Interviewer: How does a nanobody hold a surface that is greasy in one place and charged in the next? The target, a phage tail assembly chaperone-like domain-containing protein from Pseudoalteromonas, offers a helical face of small and oily side chains, charged residues beside it, and a loop rich in proline and isoleucine. Every structure and outcome we discuss is computed by a prediction model; none is measured in a laboratory. Both chains are numbered sequentially as shown.

Target sequence: MLIDFEYNGKKYMHFDTEQEWPEFTAEQKEQIIDLALFADIRAKRNRLLAESDYTQMPDSDLSDSEKLAWVAYRKELRMLPQNYTAATDVIWPISPFDAANK

Starting nanobody: QVQLQESGGGLVQAGGSLRLSCAASGSDLSNYYAGWYRQAPGKEREFVAGISKNDIEVYADSVKGRFTISRDNAKNTVYLQMNSLKPEDTAVYYCAVGRGRAGAVALVFEKFYNYWGQGTQVTVSS

Here is the predicted structure of the unmutated complex.
Amino acid sequence: MLIDFEYNGKKYMHFDTEQEWPEFTAEQKEQIIDLALFADIRAKRNRLLAESDYTQMPDSDLSDSEKLAWVAYRKELRMLPQNYTAATDVIWPISPFDAANK
Amino acid sequence: QVQLQESGGGLVQAGGSLRLSCAASGSDLSNYYAGWYRQAPGKEREFVAGISKNDIEVYADSVKGRFTISRDNAKNTVYLQMNSLKPEDTAVYYCAVGRGRAGAVALVFEKFYNYWGQGTQVTVSS
Repeated sequence: MLIDFEYNGKKYMHFDTEQEWPEFTAEQKEQIIDLALFADIRAKRNRLLAESDYTQMPDSDLSDSEKLAWVAYRKELRMLPQNYTAATDVIWPISPFDAANK
Repeated sequence: QVQLQESGGGLVQAGGSLRLSCAASGSDLSNYYAGWYRQAPGKEREFVAGISKNDIEVYADSVKGRFTISRDNAKNTVYLQMNSLKPEDTAVYYCAVGRGRAGAVALVFEKFYNYWGQGTQVTVSS
């Protein structure tokens, strides 16, 4: 996996997590990887929130129950980074559309 | 199997308060989501409030700011604090719990709840 990150004011590009990093200790590498993965989680979470903003509009075609389901989903998205200590353990919330079709 | 028993219902004047309790037996509620539903005479049962296993709270618009859902896993009990009660809150209130992978979306839909209480009557006089 290739990651980009910033460490002590320096920007590092396209570091391969499968390779040794002579610039860093094993502990530093693990911490850097975890921070980068959580940054990706926050970016995806923000995209999913933005994509669902239309469900919060007063003039949407959604029923009261559907609007409330989207509120619940969006609350779960906002809490997602706080609910996990390891980025690899994250399970993404199921959207109201996916829950209705299951 | 989970068995649910609601209590705390009764007759109260408009503007008053009640606290409903939902005691669970047969299983530990720590991995369950819980909800309160209500049914007024001649109406379909409707969602009131829900709480996920991660304590995400969701409220119907008609009760938001007046009702608070909570739970105490040590007592295996779910609560509904009902303040500023109105005559239109008159209904039989049902506690329900469920478990599964639908997340907080499951709180809002009856089909995701596996166990239901028998209901407690709340009557709000004008």

Designer: The oily strip is target Leu68, Ala69 and Ala72, with Lys75 and Glu76 alongside. The loop runs through target Ile91 to Ile94, and Lys102 lies nearby. In the starting model, binder Phe47 and Val58 cover Leu68, while Ile56 lies on Lys75 and Glu76. From the long third loop, CDR3, Ala104 and Val105 meet the helix around Ala72 to Glu76, Val108 and Phe109 rest on Ala69, and Phe112 reaches Ala99. A binder must fill the oily parts without burying charges unpaired.

Interviewer: Round one is R101A/V105W, both in CDR3. What happens?

Designer: Predicted affinity is essentially unchanged, so the starting design remains the best design so far. Arg101 only grazes target Ile94, and Ala101 has no steady contact. Val105 sits on Tyr73 and Pro96; Trp105 covers Ala69, Pro96 and Ala99, and its side chain hydrogen-bonds to the backbone of Ile94. The larger aromatic surface may simply trade one set of contacts for another.

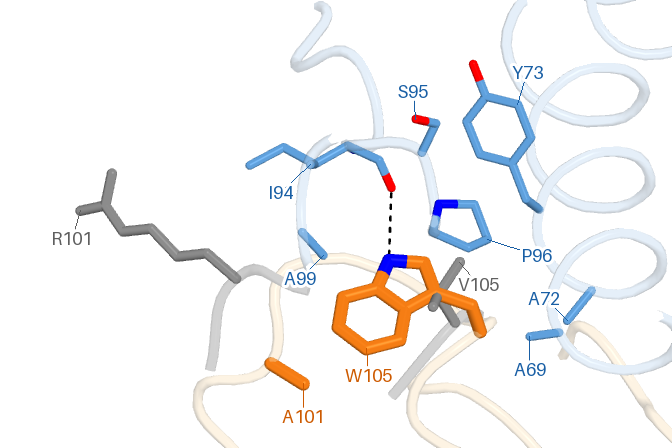
Close-up of R101A/V105W with target Ala69, Ala72, Tyr73, Ile94, Ser95, Pro96 and Ala99; the old side chains are gray, the new ones orange and the target's residues blue. Throughout, dashed lines are the polar contacts of just the one model drawn; the description keeps to bonds found in a majority of the models.

Interviewer: Round two is K53I/N54Q/R101L/F109Y, two changes in CDR2 and two in CDR3.

Designer: This one comes out ahead in the prediction, and all four changes are carried forward. Asn54 barely meets target Asn83, whereas Gln54 lies against it and hydrogen-bonds to both Asn83 and Tyr84. Gln's extra length plausibly helps it reach. Residue 53 has no steady contact before or after, Leu101 touches Ile94 and Lys102 only lightly, and Tyr109 stays on Ala69 as Phe109 did. Elsewhere, the side chain of binder Lys111 gains a hydrogen bond to the backbone of target Lys102. The gain belongs to the set, not to any one change.

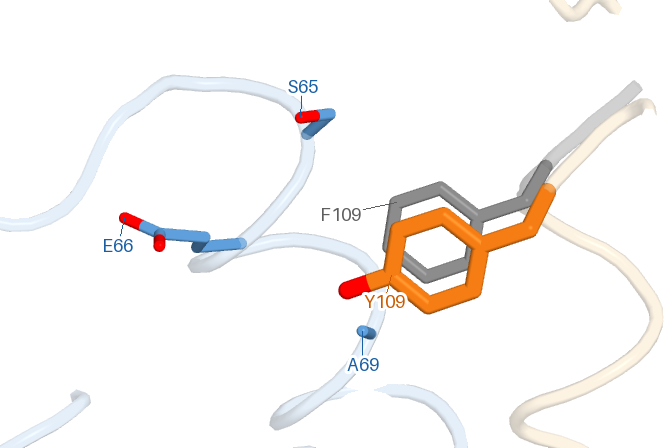
Close-up of F109Y with target Ser65, Glu66 and Ala69.

Interviewer: Next is D28T/A102R, one change in CDR1 and one in CDR3.

Designer: The prediction shows no real difference, and the best design so far stays put. Residue 28 touches nothing steadily in either version. Ala102 just brushes Ile94; Arg102 lies on Ile91 and hydrogen-bonds through its side chain to the backbone of Trp92. Meanwhile, binder Phe112 loses Ala99, which may offset the new contacts.

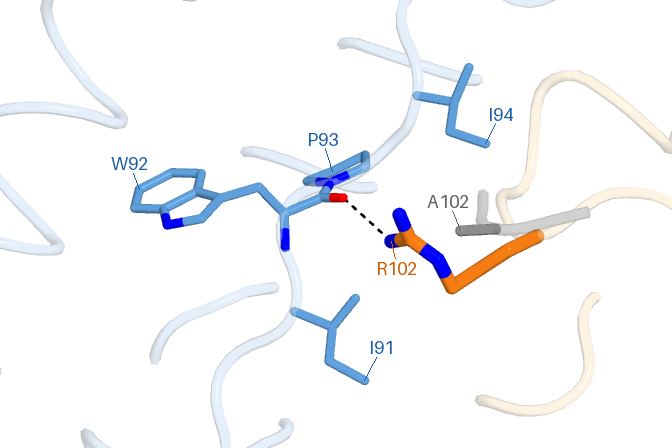
Close-up of A102R with target Ile91, Trp92, Pro93 and Ile94.

Interviewer: Then Q54G/L107P, in CDR2 and CDR3?

Designer: Predicted affinity is far lower, and neither change is kept. Gln54 had been bonding to Asn83 and Tyr84; glycine has no side chain to do that, a likely part of the loss. Leu107 had no steady contact, so its role is unclear. The model gives no trustworthy placement for this variant.

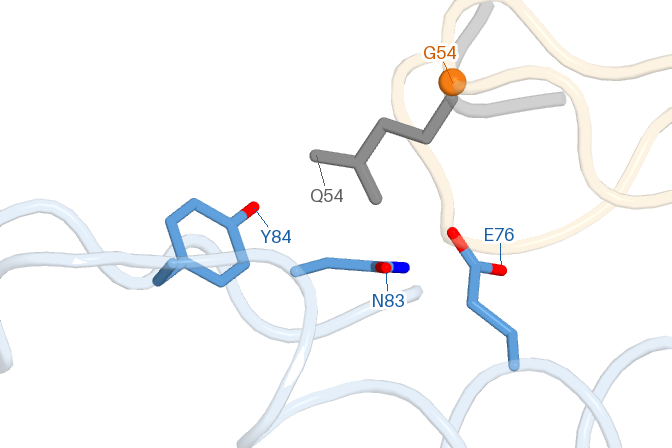
Close-up of Q54G, laid onto the earlier design's pose, with target Glu76, Asn83 and Tyr84.

Interviewer: The following round is G103I/Y109L/F112I, all in CDR3.

Designer: It is predicted to diminish binding severely, so the best design so far is unchanged. Before, Gly103 sat lightly by Glu76 and Pro93, Tyr109 lay on Ala69, and Phe112 covered Ala99 and Lys102. With the variant's position unresolved, I can only infer that a bulkier residue 103 crowds the site. The three changes can't be separated.

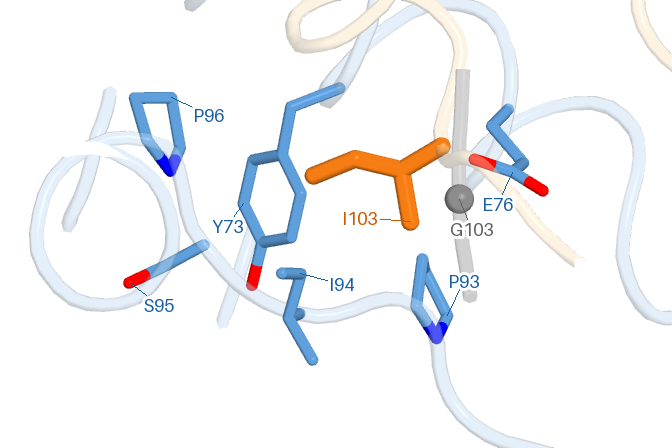
Close-up of G103I, laid onto the earlier design's pose, with target Tyr73, Glu76, Pro93, Ile94, Ser95 and Pro96.

Interviewer: Now Y59F/A104S/Y109E/K111R, one change in CDR2 and three in CDR3.

Designer: It falls far behind in the prediction, and nothing is carried forward. Tyr59 was only grazing Leu68. Ala104 sat on Ala72 and Glu76, its backbone bonded to Glu76, and the Lys111 side chain held the backbone of target Lys102. Tyr109 lay on Ala69, where a charged glutamate is probably a poor match for a methyl group. No reliable pose emerges to test that, and four changes share the blame.

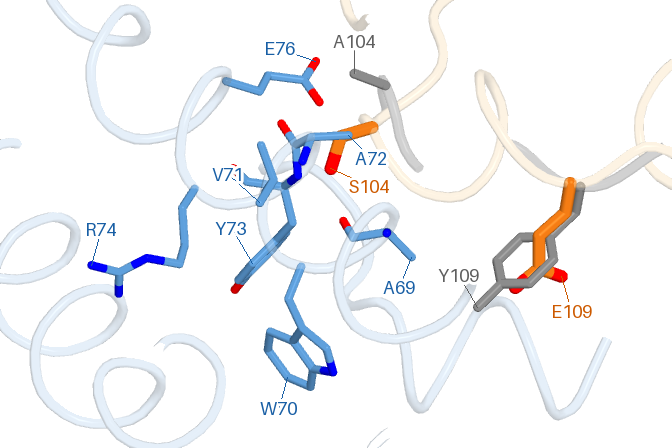
Close-up of A104S/Y109E, laid onto the earlier design's pose, with target Ala69, Trp70, Val71, Ala72, Tyr73, Arg74 and Glu76.

Interviewer: What about E57L/L101W/F112V, from CDR2 and CDR3?

Designer: Predicted affinity drops a long way, and the best design so far holds. Glu57 bonds to Lys75 through its backbone, Leu101 lightly touches Ile94 and Lys102, and Phe112 covers Ala99 and Lys102. Valine is smaller and lacks the aromatic ring, so lost coverage at 112 is one plausible cause. The variant's own contacts remain uncertain.

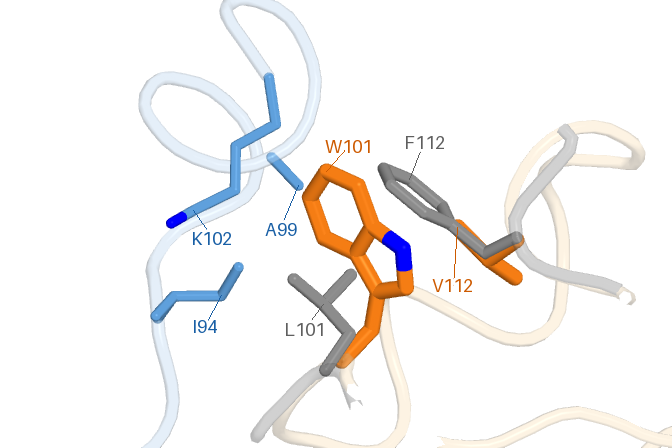
Close-up of L101W/F112V, laid onto the earlier design's pose, with target Ile94, Ala99 and Lys102.

Interviewer: V58Y/A102W/G103R puts larger side chains in CDR2 and CDR3. How does it fare?

Designer: Much worse: it is predicted to diminish binding strongly and is dropped. Val58 had been tucked against Leu68 and Ala72, while Ala102 and Gly103 made only light contact with the loop and Glu76. The added bulk may not fit, though the model can't place the variant with confidence or say which change matters most.

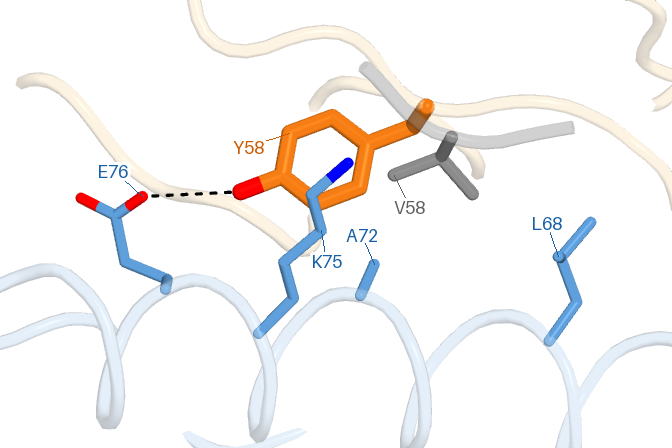
Close-up of V58Y with target Leu68, Ala72, Lys75 and Glu76.

Interviewer: G103K/F112V is a CDR3 pair.

Designer: The pair comes out far behind in the prediction, leaving the best design so far as it was. Lysine near Glu76 might sound attractive on charge, yet no dependable pose shows such a pairing. At 112, valine gives up the ring that covered Ala99 and Lys102, which may contribute. The two effects remain tangled.

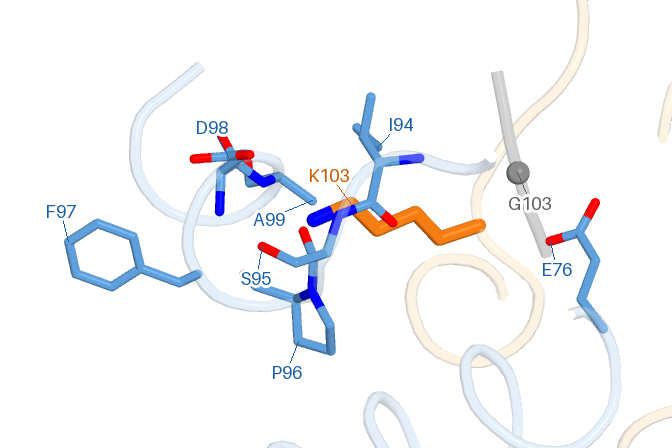
Close-up of G103K, laid onto the earlier design's pose, with target Glu76, Ile94, Ser95, Pro96, Phe97, Asp98 and Ala99.

Interviewer: And L101R/Y109H/F112I, again all in CDR3?

Designer: Predicted affinity is far lower, and none of it is retained. Leu101 touched Ile94 and Lys102, Tyr109 lay on Ala69, and Phe112 covered Ala99 and Lys102. Losing the aromatic ring at 112 is a reasonable suspect. The starting design also had Arg101, so arginine there isn't always disruptive. This variant's placement is too uncertain to settle the matter.

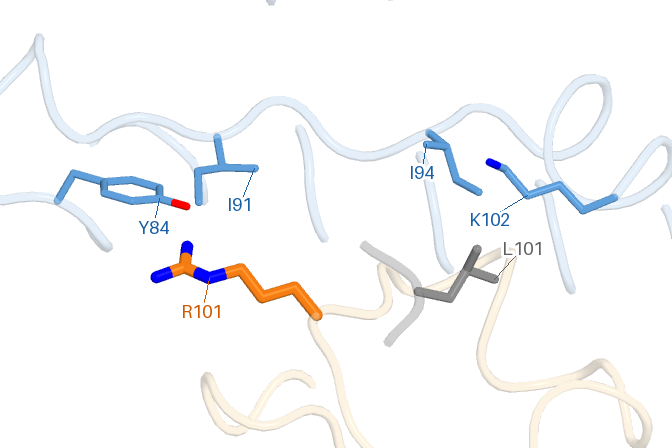
Close-up of L101R, laid onto the earlier design's pose, with target Tyr84, Ile91, Ile94 and Lys102.

Interviewer: Next comes Q54F/L101Y/G103Y/V108W, with one change in CDR2 and three in CDR3.

Designer: The prediction puts it well behind, so the best design so far stands. Phenylalanine can't replace the side-chain hydrogen bonds Gln54 makes to Asn83 and Tyr84, a probable cost. Val108 had been resting on Leu68 and Ala69, with Leu101 and Gly103 touching the loop lightly. No pose is firm enough to divide the loss among four changes.

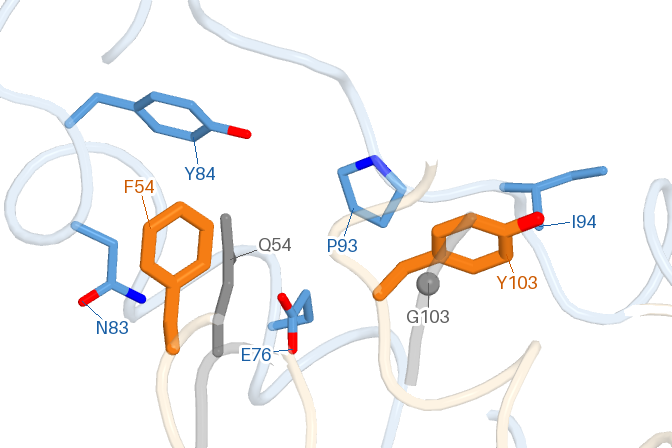
Close-up of Q54F/G103Y with target Glu76, Asn83, Tyr84, Pro93 and Ile94.

Interviewer: Y33F/I56V/A102E touches all three CDRs.

Designer: It is predicted to boost binding, and all three changes are carried forward. Residue 33 has no steady contact either way. Val56 keeps Ile56's hold on Lys75 and Glu76 and adds Met79. Ala102 only brushed Ile94; Glu102 lies on it, pairs with it backbone to backbone, and forms a salt bridge with target Lys102. That opposite charge probably suits this corner, but the improvement belongs to the combination.

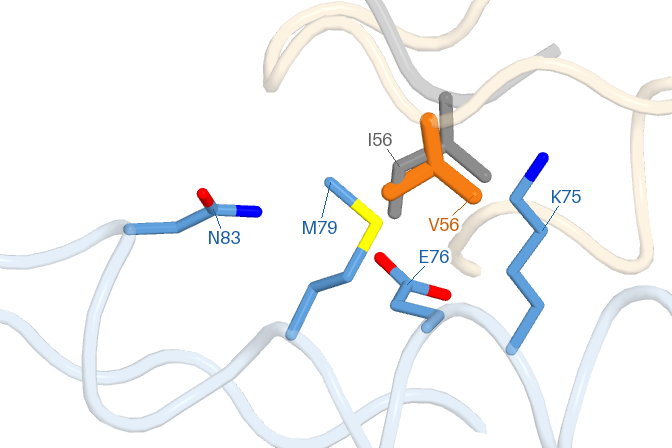
Close-up of I56V with target Lys75, Glu76, Met79 and Asn83.

Interviewer: The next round is Q54L/V108T/Y109W.

Designer: Predicted affinity is much lower, and the best design so far keeps its place. Gln54 was on Asn83, also bonding to it through its backbone; Val108 covered Leu68 and Ala69; Tyr109 covered Ala69 and Ala99. Threonine is more polar than valine, perhaps a poorer match for that oily patch. The variant has no well-defined pose, so this stays tentative.

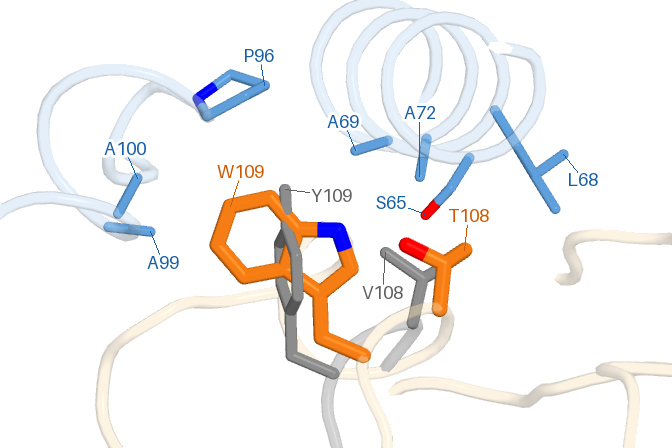
Close-up of V108T/Y109W with target Ser65, Leu68, Ala69, Ala72, Pro96, Ala99 and Ala100.

Interviewer: Then V58I/Y109P, in CDR2 and CDR3.

Designer: This round comes out ahead in the prediction, and both changes are carried forward. Ile58 keeps Leu68 and Ala72 and adds Val71, consistent with its slightly larger oily side chain. Pro109 keeps Ala99 but gives up Ala69. The whole pose shifts: Ser52 gains a hydrogen bond to Glu76, Gln54 regains one to Tyr84, and Ala104 loses its contacts with Ala72 and Glu76. Neither change can claim the gain alone.

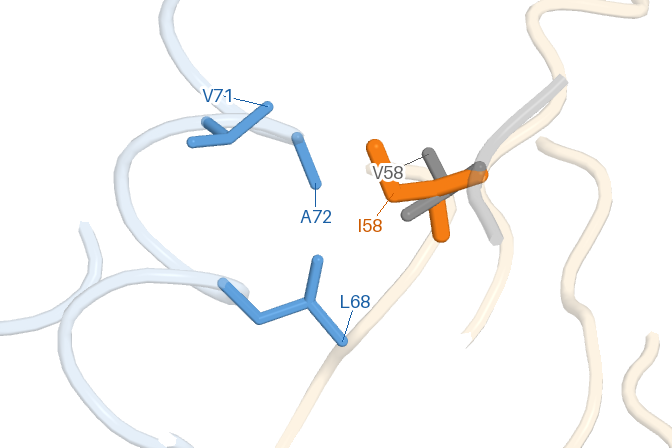
Close-up of V58I with target Leu68, Val71 and Ala72.

Interviewer: Y59L/G103Y?

Designer: It is predicted to diminish binding greatly, so neither change is kept. Leu59 grazes Leu68 just as Tyr59 did. Tyr103 gains contact with Ile94 and Lys102, including a hydrogen bond to Lys102, but the backbone pairing of Gly103 with Ile94 disappears. Leu101 also loses Ile94 and Lys102. The bulky ring may displace better contacts around it.

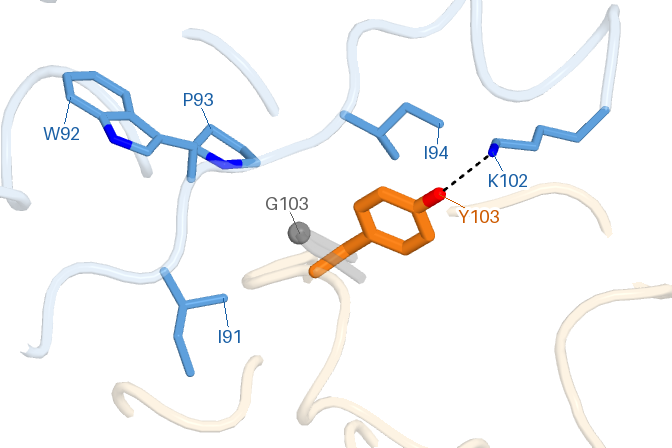
Close-up of G103Y with target Ile91, Trp92, Pro93, Ile94 and Lys102.

Interviewer: And L107I/P109I, in CDR3?

Designer: Predicted affinity falls sharply, and the best design so far is unchanged. In that design, Leu107 lies on Leu68 and Ala69; Ile107 has no steady contact. Ile109 merely grazes Ala99, where Pro109 sat firmly. The pose shifts again and Ser52 loses Glu76. Ala104 recovers its contacts with Ala72 and Glu76, but that apparently doesn't compensate for the lost oily coverage.

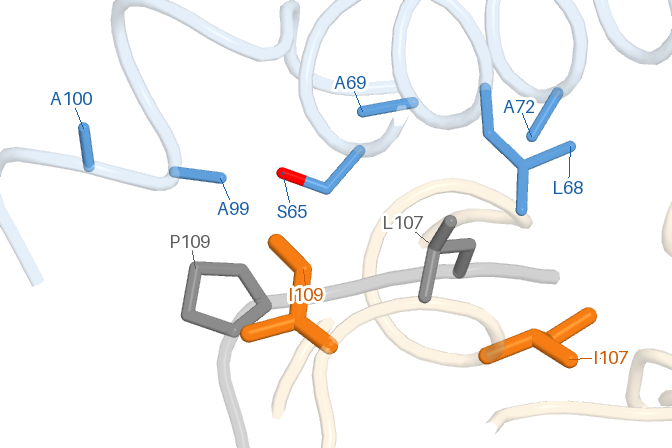
Close-up of L107I/P109I with target Ser65, Leu68, Ala69, Ala72, Ala99 and Ala100.

Interviewer: E57D/A106I/L107R/F112V spans CDR2 and CDR3.

Designer: It lands far behind in the prediction and is not kept. Arg107 would bring a charge to the spot where Leu107 covers Leu68 and Ala69, a likely mismatch. Glu57's backbone bond to Lys75, Ala106's light touch on Ala72 and Glu76, and Phe112's cover of Lys102 were also at stake. The model offers no secure pose, so the shares are unknown.

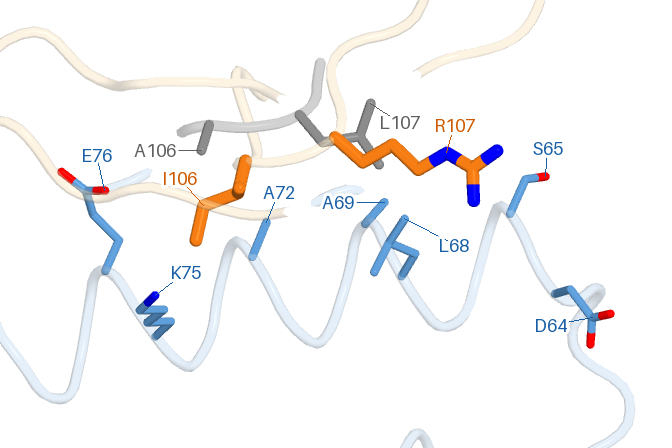
Close-up of A106I/L107R, laid onto the earlier design's pose, with target Asp64, Ser65, Leu68, Ala69, Ala72, Lys75 and Glu76.

Interviewer: That was the last round. Which design stands as the overall best?

Designer: The one from the V58I/Y109P round, with predicted affinity far higher than the start's. It carries Y33F/K53I/N54Q/I56V/V58I/R101L/A102E/F109P relative to the starting nanobody.

Final design: QVQLQESGGGLVQAGGSLRLSCAASGSDLSNYFAGWYRQAPGKEREFVAGISIQDVEIYADSVKGRFTISRDNAKNTVYLQMNSLKPEDTAVYYCAVGRGLEGAVALVPEKFYNYWGQGTQVTVSS

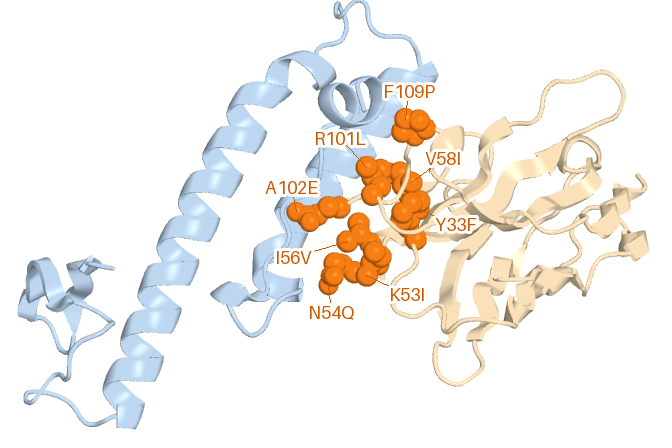
The whole final complex, with the target pale blue, the binder pale orange, and the side chains that differ from the start shown as orange spheres.

Interviewer: So what does this target want from a binder?

Designer: The predictions favor compact, oily side chains over the helix: Phe47 and Ile58 on Leu68, Val56 along Lys75, Glu76 and Met79, and Leu107 on Leu68 and Ala69. At 107, proline, isoleucine and arginine all appear in much weaker predicted variants, always with other changes. At 54, they favor glutamine, long and polar enough for Asn83 and Tyr84; glycine, phenylalanine and leucine all sit in losing sets.

Near the loop, they favor leucine at 101 and glycine at 103, whose backbone pairs with Ile94. Every larger residue tried at 103 accompanies a large predicted loss. Glutamate at 102 arrives with a gain, although its salt bridge to Lys102 is no longer among the final contacts, so its value there is less certain. Lys111 holds the backbone of target Lys102, and Phe112 covers that residue; valine or isoleucine at 112 appears only in much weaker sets. Proline at 109 works alongside Ile58, resting on Ala99.

What to avoid, on these predictions, is bulk at 103, charge against the Leu68 and Ala69 patch, and loss of the ring at 112. Most of these changes were tried together, so each is a strong hint, not an isolated proof.